Client: The target is the sulfurtransferase TusA, a small sulfur-carrier protein. Its sequence is: MNFDVELNTLGMQCPVPIVKTAKKMKELQIGQVLKVISDDEGIKEDMPAWCKTTGNEFLGLEESGGQYTVYVKKVVG

My starting nanobody is: QVQLVESGGGLVQAGGSLRLSCAASGFISDSFLTAWFRRAPGKEREFVAAIFLPRGSTFYTDSVKGRFTISRDHAKNTVSLQMNSLRPEDTAVYYCATLDLRLFEWYWGQGTRVTVSA

Modelled complex:
């Protein structure tokens, strides 16, 4: 999947990946896609929840070998 | 604007318990992360526990796992920290903080003092 910015959160436990996503998202422009890489299983439910409550778009999640790649789109400024 | 007020601090003997509360005056939405930090004498502020309000997910620093429990109060505008099996090393000023996860803005309380005597 195409993306504009990558954020690596490997080795970090929740809530750190969510906090870093929120911080990075502040730097993006509306319409840009953030790729988030994590090995914390909690991201599978926490990231969609973050998107729903903040109004940003959850594009998808890929899972391979204990590693999760999440794509989120900045929709709200 | 969010203002946070901590309460429940005090003096307790080692092995005892305290319950801290963090009350918010102002709007708190499900897009917030609420956390407790502490600062021991002569040390930097350190993370203790957090709750991710959208799902109620909880997180703890290793030194408090199994002893401290963060929870949202049934009253909905408070977040509590139940501290059991307290040790002298837990002596610190405890701060409530909340992060607006959409705007990435932190709000802090003034702190509540916890003293654990041997």
């Amino acid at each position: 999947m195409n993306f504009d910015v990558e954020l690596n959160t490997l080795g970090m436990q929740c809530p750190v990946p969510i906090v870093k996503t929120a911080k990075k998202m502040k730097e993006l422009q509306i319409g840009q896609v953030l790729k988030v890489i994590s090995d914390d299983e909690g991201i599978k439910e926490d990231m969609p929840a973050w998107c729903k409550t903040t109004g940003n778009e959850f594009l998808g999640l890929e899972e391979s070998g204990g590693q999760y790649t999440v794509y989120v789109k900045k929709v709200v400024g | 604007q969010v203002q946070l007020v901590e309460s429940g601090g005090g003096l307790v003997q080692a092995g005892g318990s305290l319950r801290l509360s963090c009350a918010a005056s102002g709007f708190i939405s499900d897009s917030f992360l609420t956390a407790w930090f502490r600062r021991a004498p002569g040390k930097e502020r350190e993370f203790v526990a957090a709750i991710f309000l959208p799902r109620g997910s909880t997180f703890y620093t290793d030194s408090v796992k199994g002893r401290f429990t963060i929870s949202r109060d049934h009253a909905k505008n408070t977040v509590s920290l139940q501290m059991n099996s307290l040790r002298p090393e837990d002596t610190a000023v405890y701060y409530c903080a909340t992060l607006d996860l959409r705007l990435f803005e932190w709000y802090w309380g003034q702190g509540t003092r916890v003293t654990v005597s041997a």

Where do they meet?

Consultant: On a largely helical target surface, with nonpolar Pro15, Ile18, Val19 and Trp50, acidic Glu45 and Asp46, and basic Lys23 and Lys26. Numbering is sequential along each chain, without an antibody scheme. All structures and outcomes here come from computation, not experiment.

Client: What does the first step, F52R+S57Y in the binder's CDR2, do?

Consultant: It is predicted to be harmful. Phe52 rests against target Ile18, Asp46 and Trp50, while Ser57 hydrogen-bonds to that aspartate. The variant has no reliable placement, perhaps because it puts charge and bulk into a snug, partly nonpolar spot.

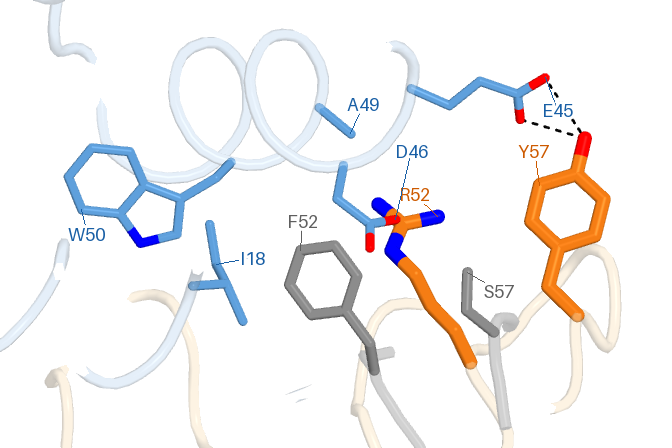
F52R+S57Y near target Ile18, Asp46 and Trp50, with old side chains gray, new ones orange and target residues blue. Each close-up shows one of several predicted models, with close polar atoms joined by dashes; the text goes by what most predictions agree on, which may be fewer bonds.

Client: And P54L+R55N, in the same loop?

Consultant: That is predicted to be neutral, so the parent sequence, our running best, stays. Leu54 meets target Ala49, which proline only grazed. Asn55 trades arginine's salt bridges with target Glu45 and Asp46 for a hydrogen bond to Asp46, suggesting the charge is dispensable.

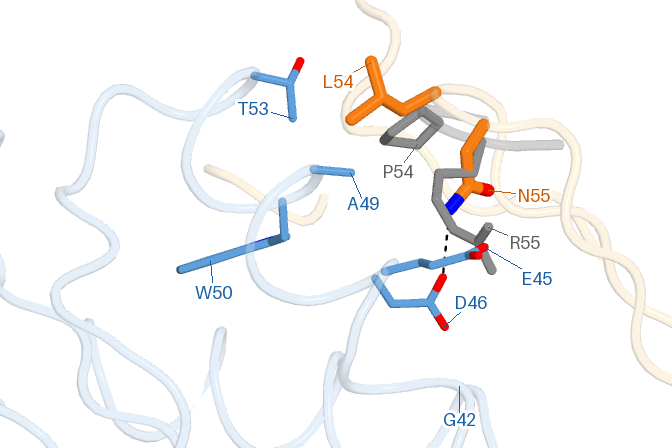
P54L+R55N beside target Glu45, Asp46 and Ala49.

Client: What about L33I+R102L, in CDR1 and CDR3?

Consultant: Harmless by prediction, but not adopted. Position 33 still touches target Pro15, and Leu102 covers target Thr54 and Val76 as arginine did. Binder Ser57 loses its hydrogen bond.

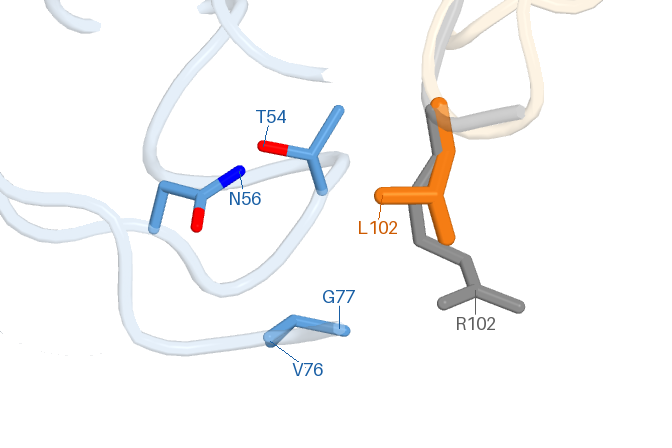
R102L beside target Thr54 and Val76.

Client: How does F59W+L101I fare?

Consultant: It underperforms in silico. CDR2's Phe59 lay against target Cys14 and Pro15, and CDR3's Leu101 against target Ala22 and Trp50; now the arrangement is uncertain. Both changes stay hydrophobic, so shape may be the trouble.

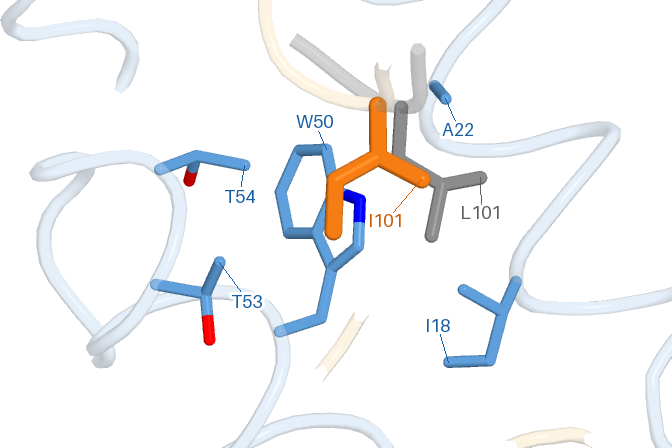
L101I among target Ile18, Ala22 and Trp50.

Client: And L99R+L101D, both in CDR3?

Consultant: A predicted loss, with no dependable complex. Leu99 contacted target Val19, and Leu101 target Ala22 and Trp50. Burying charges on that nonpolar surface probably costs them favorable contact with water.

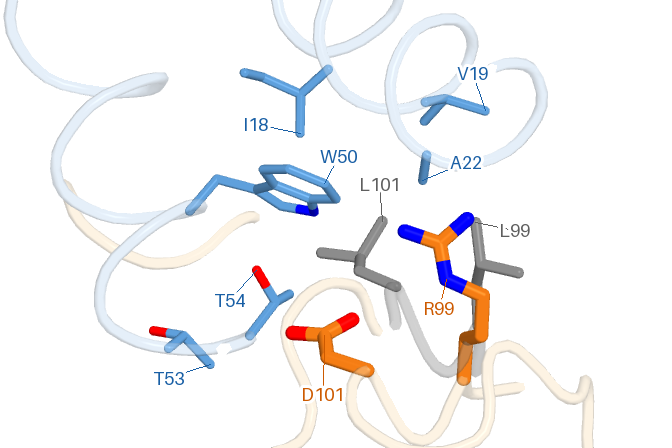
L99R+L101D near target Val19, Ala22 and Trp50.

Client: What comes of R102L+F104Y?

Consultant: A predicted gain, and it becomes the parent sequence. Leu102 retains target Thr54 and Val76, while Tyr104, like phenylalanine, lies across target Val19, Ala22, Lys23 and Lys26. These unchanged partners don't explain the gain, though a hydroxyl may suit the lysines' polar surroundings.

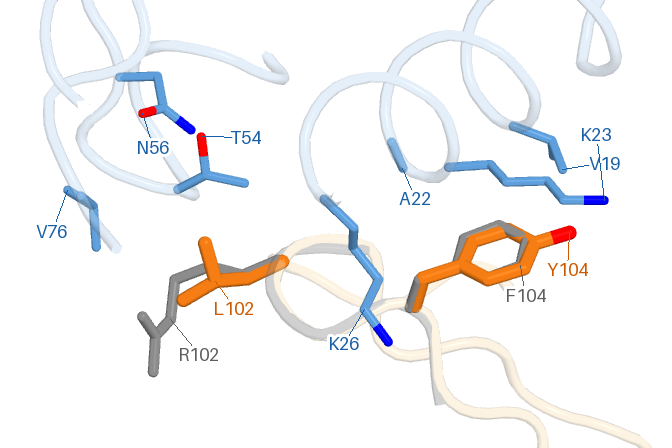
R102L+F104Y with target Ala22, Lys23, Lys26, Thr54 and Val76.

Client: From there, F52N+L102T?

Consultant: It is predicted to be strongly deleterious. Smaller, polar residues replace the ring against target Ile18 and Trp50 and the leucine against target Thr54 and Val76. No convincing fit emerges, plausibly for lack of hydrophobic surface.

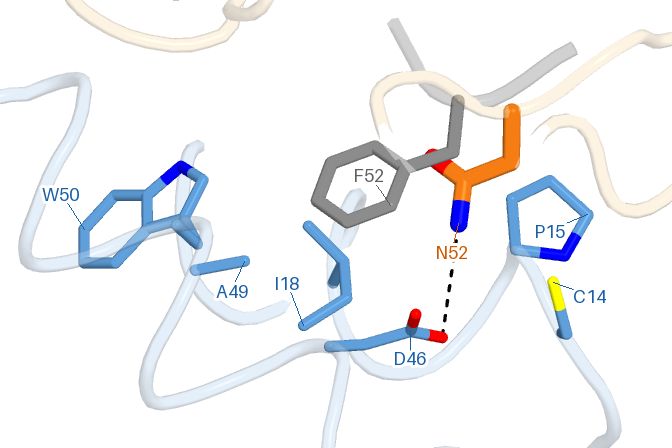
F52N near target Ile18, Asp46 and Trp50.

Client: What does L99M+L103E do?

Consultant: It is inferior by the score. Met99 keeps target Val19, but Glu103 only brushes target Lys26, where Leu103 made a backbone hydrogen bond. Binder Leu101 also loses target Trp50, which binder Phe32 and Tyr104 now touch, suggesting the loops rearrange.

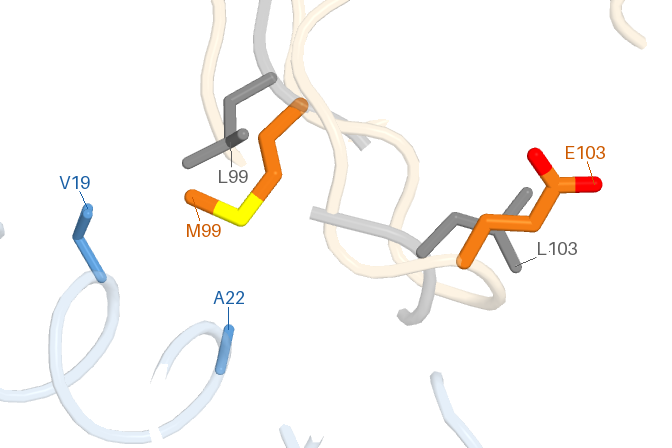
L99M+L103E with target Val19 and Ala22.

Client: And the step P54I+L101F?

Consultant: It underperforms in silico. Ile54 keeps target Thr53 but gives up Ala49. Phe101 adds target Val19 and Ala22 to leucine's Ile18 and Trp50, yet loses the backbone hydrogen bond to Trp50. Touching more residues need not mean fitting better.

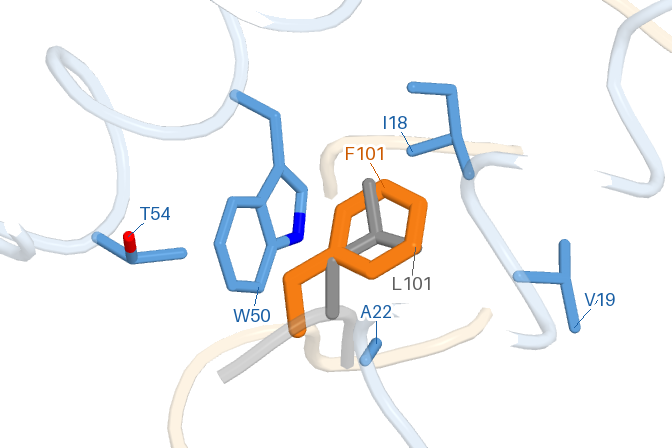
L101F among target Ile18, Val19, Ala22 and Trp50.

Client: How about L101P+L103D?

Consultant: The pair is predicted to be harmful, and its placement is unresolved. The leucines made backbone hydrogen bonds to target Trp50 and Lys26, respectively. Proline restricts the backbone and may distort that stretch, though aspartate could also contribute.

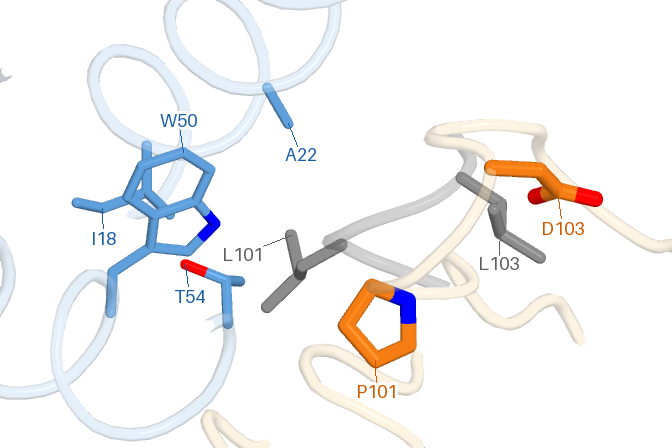
L101P+L103D near target Ile18, Ala22 and Trp50.

Client: What happens with D30S+L102Y?

Consultant: A large predicted loss, leaving no trustworthy pose. CDR1's Asp30 hardly reached target Thr53, whereas Leu102 sat against target Thr54 and Val76. Crowding by tyrosine is a reasonable guess, but neither change appears alone.

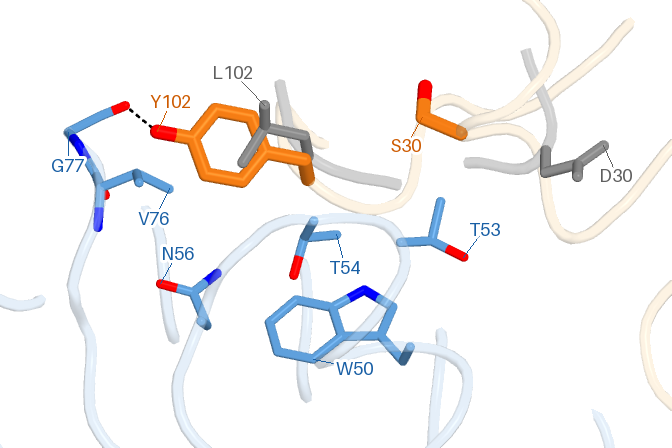
D30S+L102Y beside target Thr53, Thr54 and Val76.

Client: And R55T+F59I, in CDR2?

Consultant: It far outperforms the parent sequence in silico and replaces it. Thr55 gives up the salt bridges but still touches target Glu45 and Asp46, hydrogen-bonding to the latter. Ile59 leaves target Cys14 and keeps Pro15, which binder Phe52 and Ser57 now reach too. Smaller side chains may let the loop settle closer.

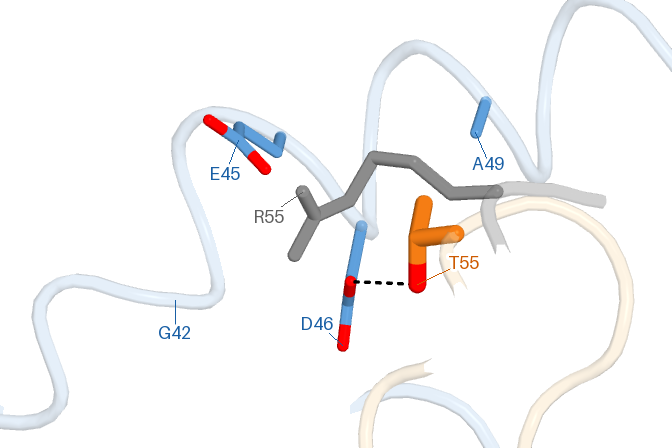
R55T beside target Glu45, Asp46 and Ala49.

Client: What about F52V+L101V?

Consultant: That is predicted to be very harmful. Phe52 and Leu101 both leaned on target Trp50, and between them on Pro15, Ile18, Val19 and Ala22. The variant cannot be placed reliably; valines are probably too short to span that surface.

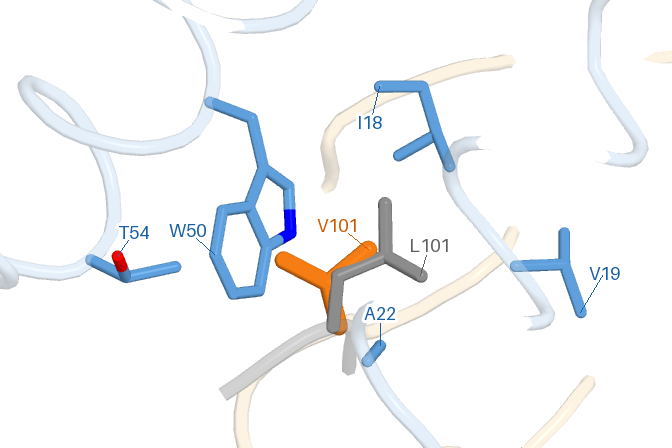
L101V among target Val19, Ala22 and Trp50.

Client: How does D30R+L103Y compare?

Consultant: It is superior by the score and is carried forward. Arg30, like aspartate, only skims target Thr53; Tyr103 grazes target Lys26, as leucine did, and also Gly77. Binder Ser31 gains a hydrogen bond to target Thr53, so the benefit may be indirect.

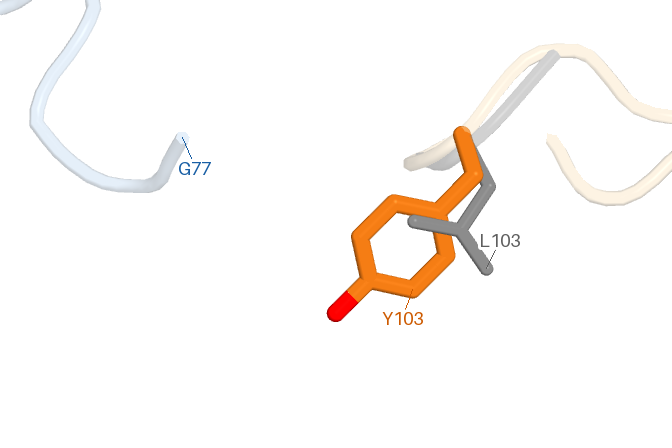
L103Y near target Gly77.

Client: And I59M+Y104W?

Consultant: Far inferior by the score. Met59 adds target Val16 to Pro15, and Trp104 adds target Val19 to Ala22, Lys23 and Lys26. However, binder Leu99 loses target Val19, and binder Ser31 its hydrogen bond. The new side chains may displace useful contacts.

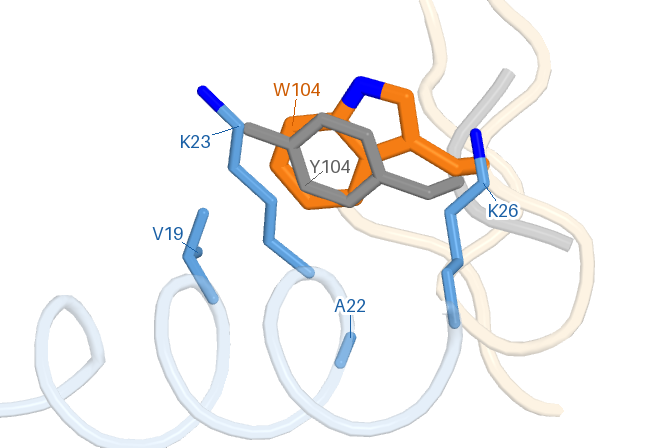
Y104W against target Val19, Ala22, Lys23 and Lys26.

Client: What does L101W+Y103S bring?

Consultant: A large predicted loss. Trp101 meets target Thr54 instead of Val19, Ala22 and Trp50, forfeiting the backbone hydrogen bond, while binder Leu102 loses target Thr54 and Val76. Ser103 stays marginal at target Lys26. The indole seems too big for leucine's place.

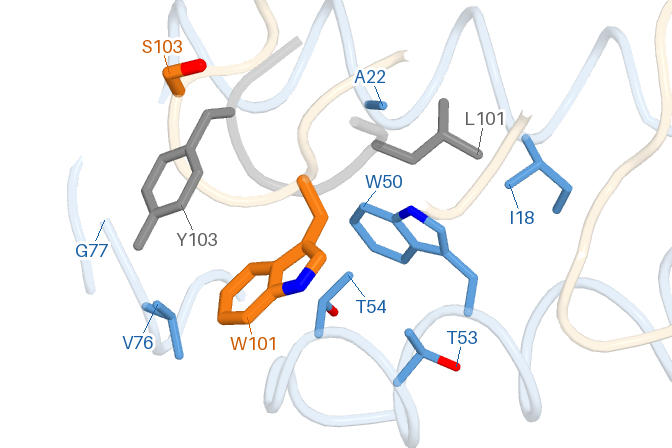
L101W+Y103S with target Trp50, Thr54 and Val76.

Client: How about S57T+L99P?

Consultant: It is predicted to be strongly deleterious, with no clear docking position. Ser57 touched target Pro15 and hydrogen-bonded to Asp46; Leu99 covered target Val19. An extra methyl could crowd CDR2, or proline could bend CDR3.

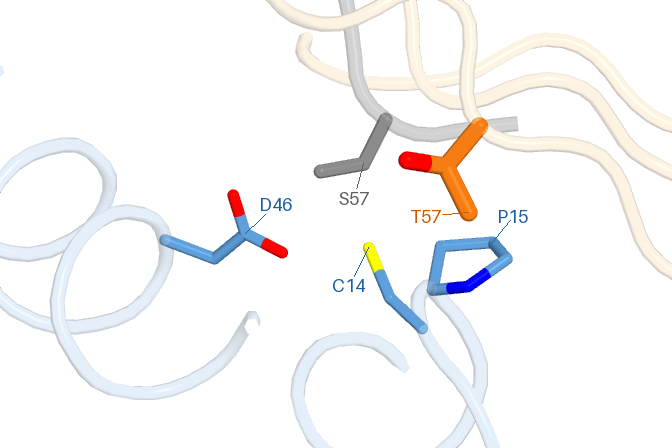
S57T near target Cys14, Pro15 and Asp46.

Client: And the step P54H+T55W?

Consultant: It underperforms badly in silico. Pro54 rested on target Thr53, and Thr55 hydrogen-bonded to target Asp46. The new contacts are too uncertain to read, but two aromatic rings may overfill this turn.

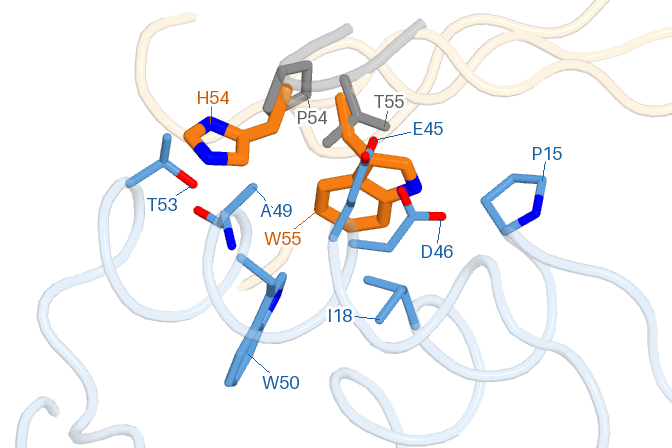
P54H+T55W, overlaid on the earlier design's pose, near target Asp46, Ala49 and Thr53.

Client: Which design comes out best overall?

Consultant: The one carrying D30R+R55T+F59I+R102L+L103Y+F104Y. It far outperforms the start in silico, with a confidently predicted interface. Its sequence is: QVQLVESGGGLVQAGGSLRLSCAASGFISRSFLTAWFRRAPGKEREFVAAIFLPTGSTIYTDSVKGRFTISRDHAKNTVSLQMNSLRPEDTAVYYCATLDLLYYEWYWGQGTRVTVSA

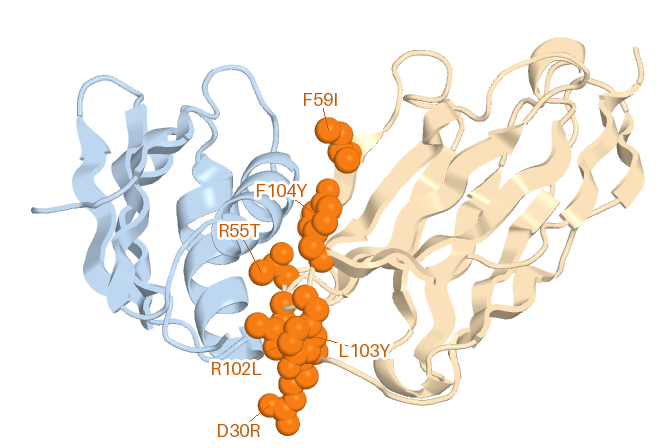
The whole final complex, with the target pale blue, the binder pale orange and side chains that differ from the start as orange spheres.

Client: So what does this target want from a binder?

Consultant: The predictions favor a closely fitted hydrophobic center: binder Phe52 and Leu101 against target Trp50, with Leu101's backbone hydrogen bond intact. Around it they favor aliphatic side chains, with Leu33 and Ile59 on target Pro15, Leu99 on target Val19, and Leu102 on target Thr54 and Val76. Binder Tyr104 lays a ring along target Lys23 and Lys26. Small hydroxyl-bearing residues suit the polar spots: Thr55 and Ser57 at target Asp46, and Ser31 at target Thr53.

Because the changes come in pairs, single-position lessons are inferences. Still, the predictions argue against charge in the center, losing the ring at binder position 52, reshaping Leu101, proline at 99 or 101, and tryptophan at 55, 59 or 104.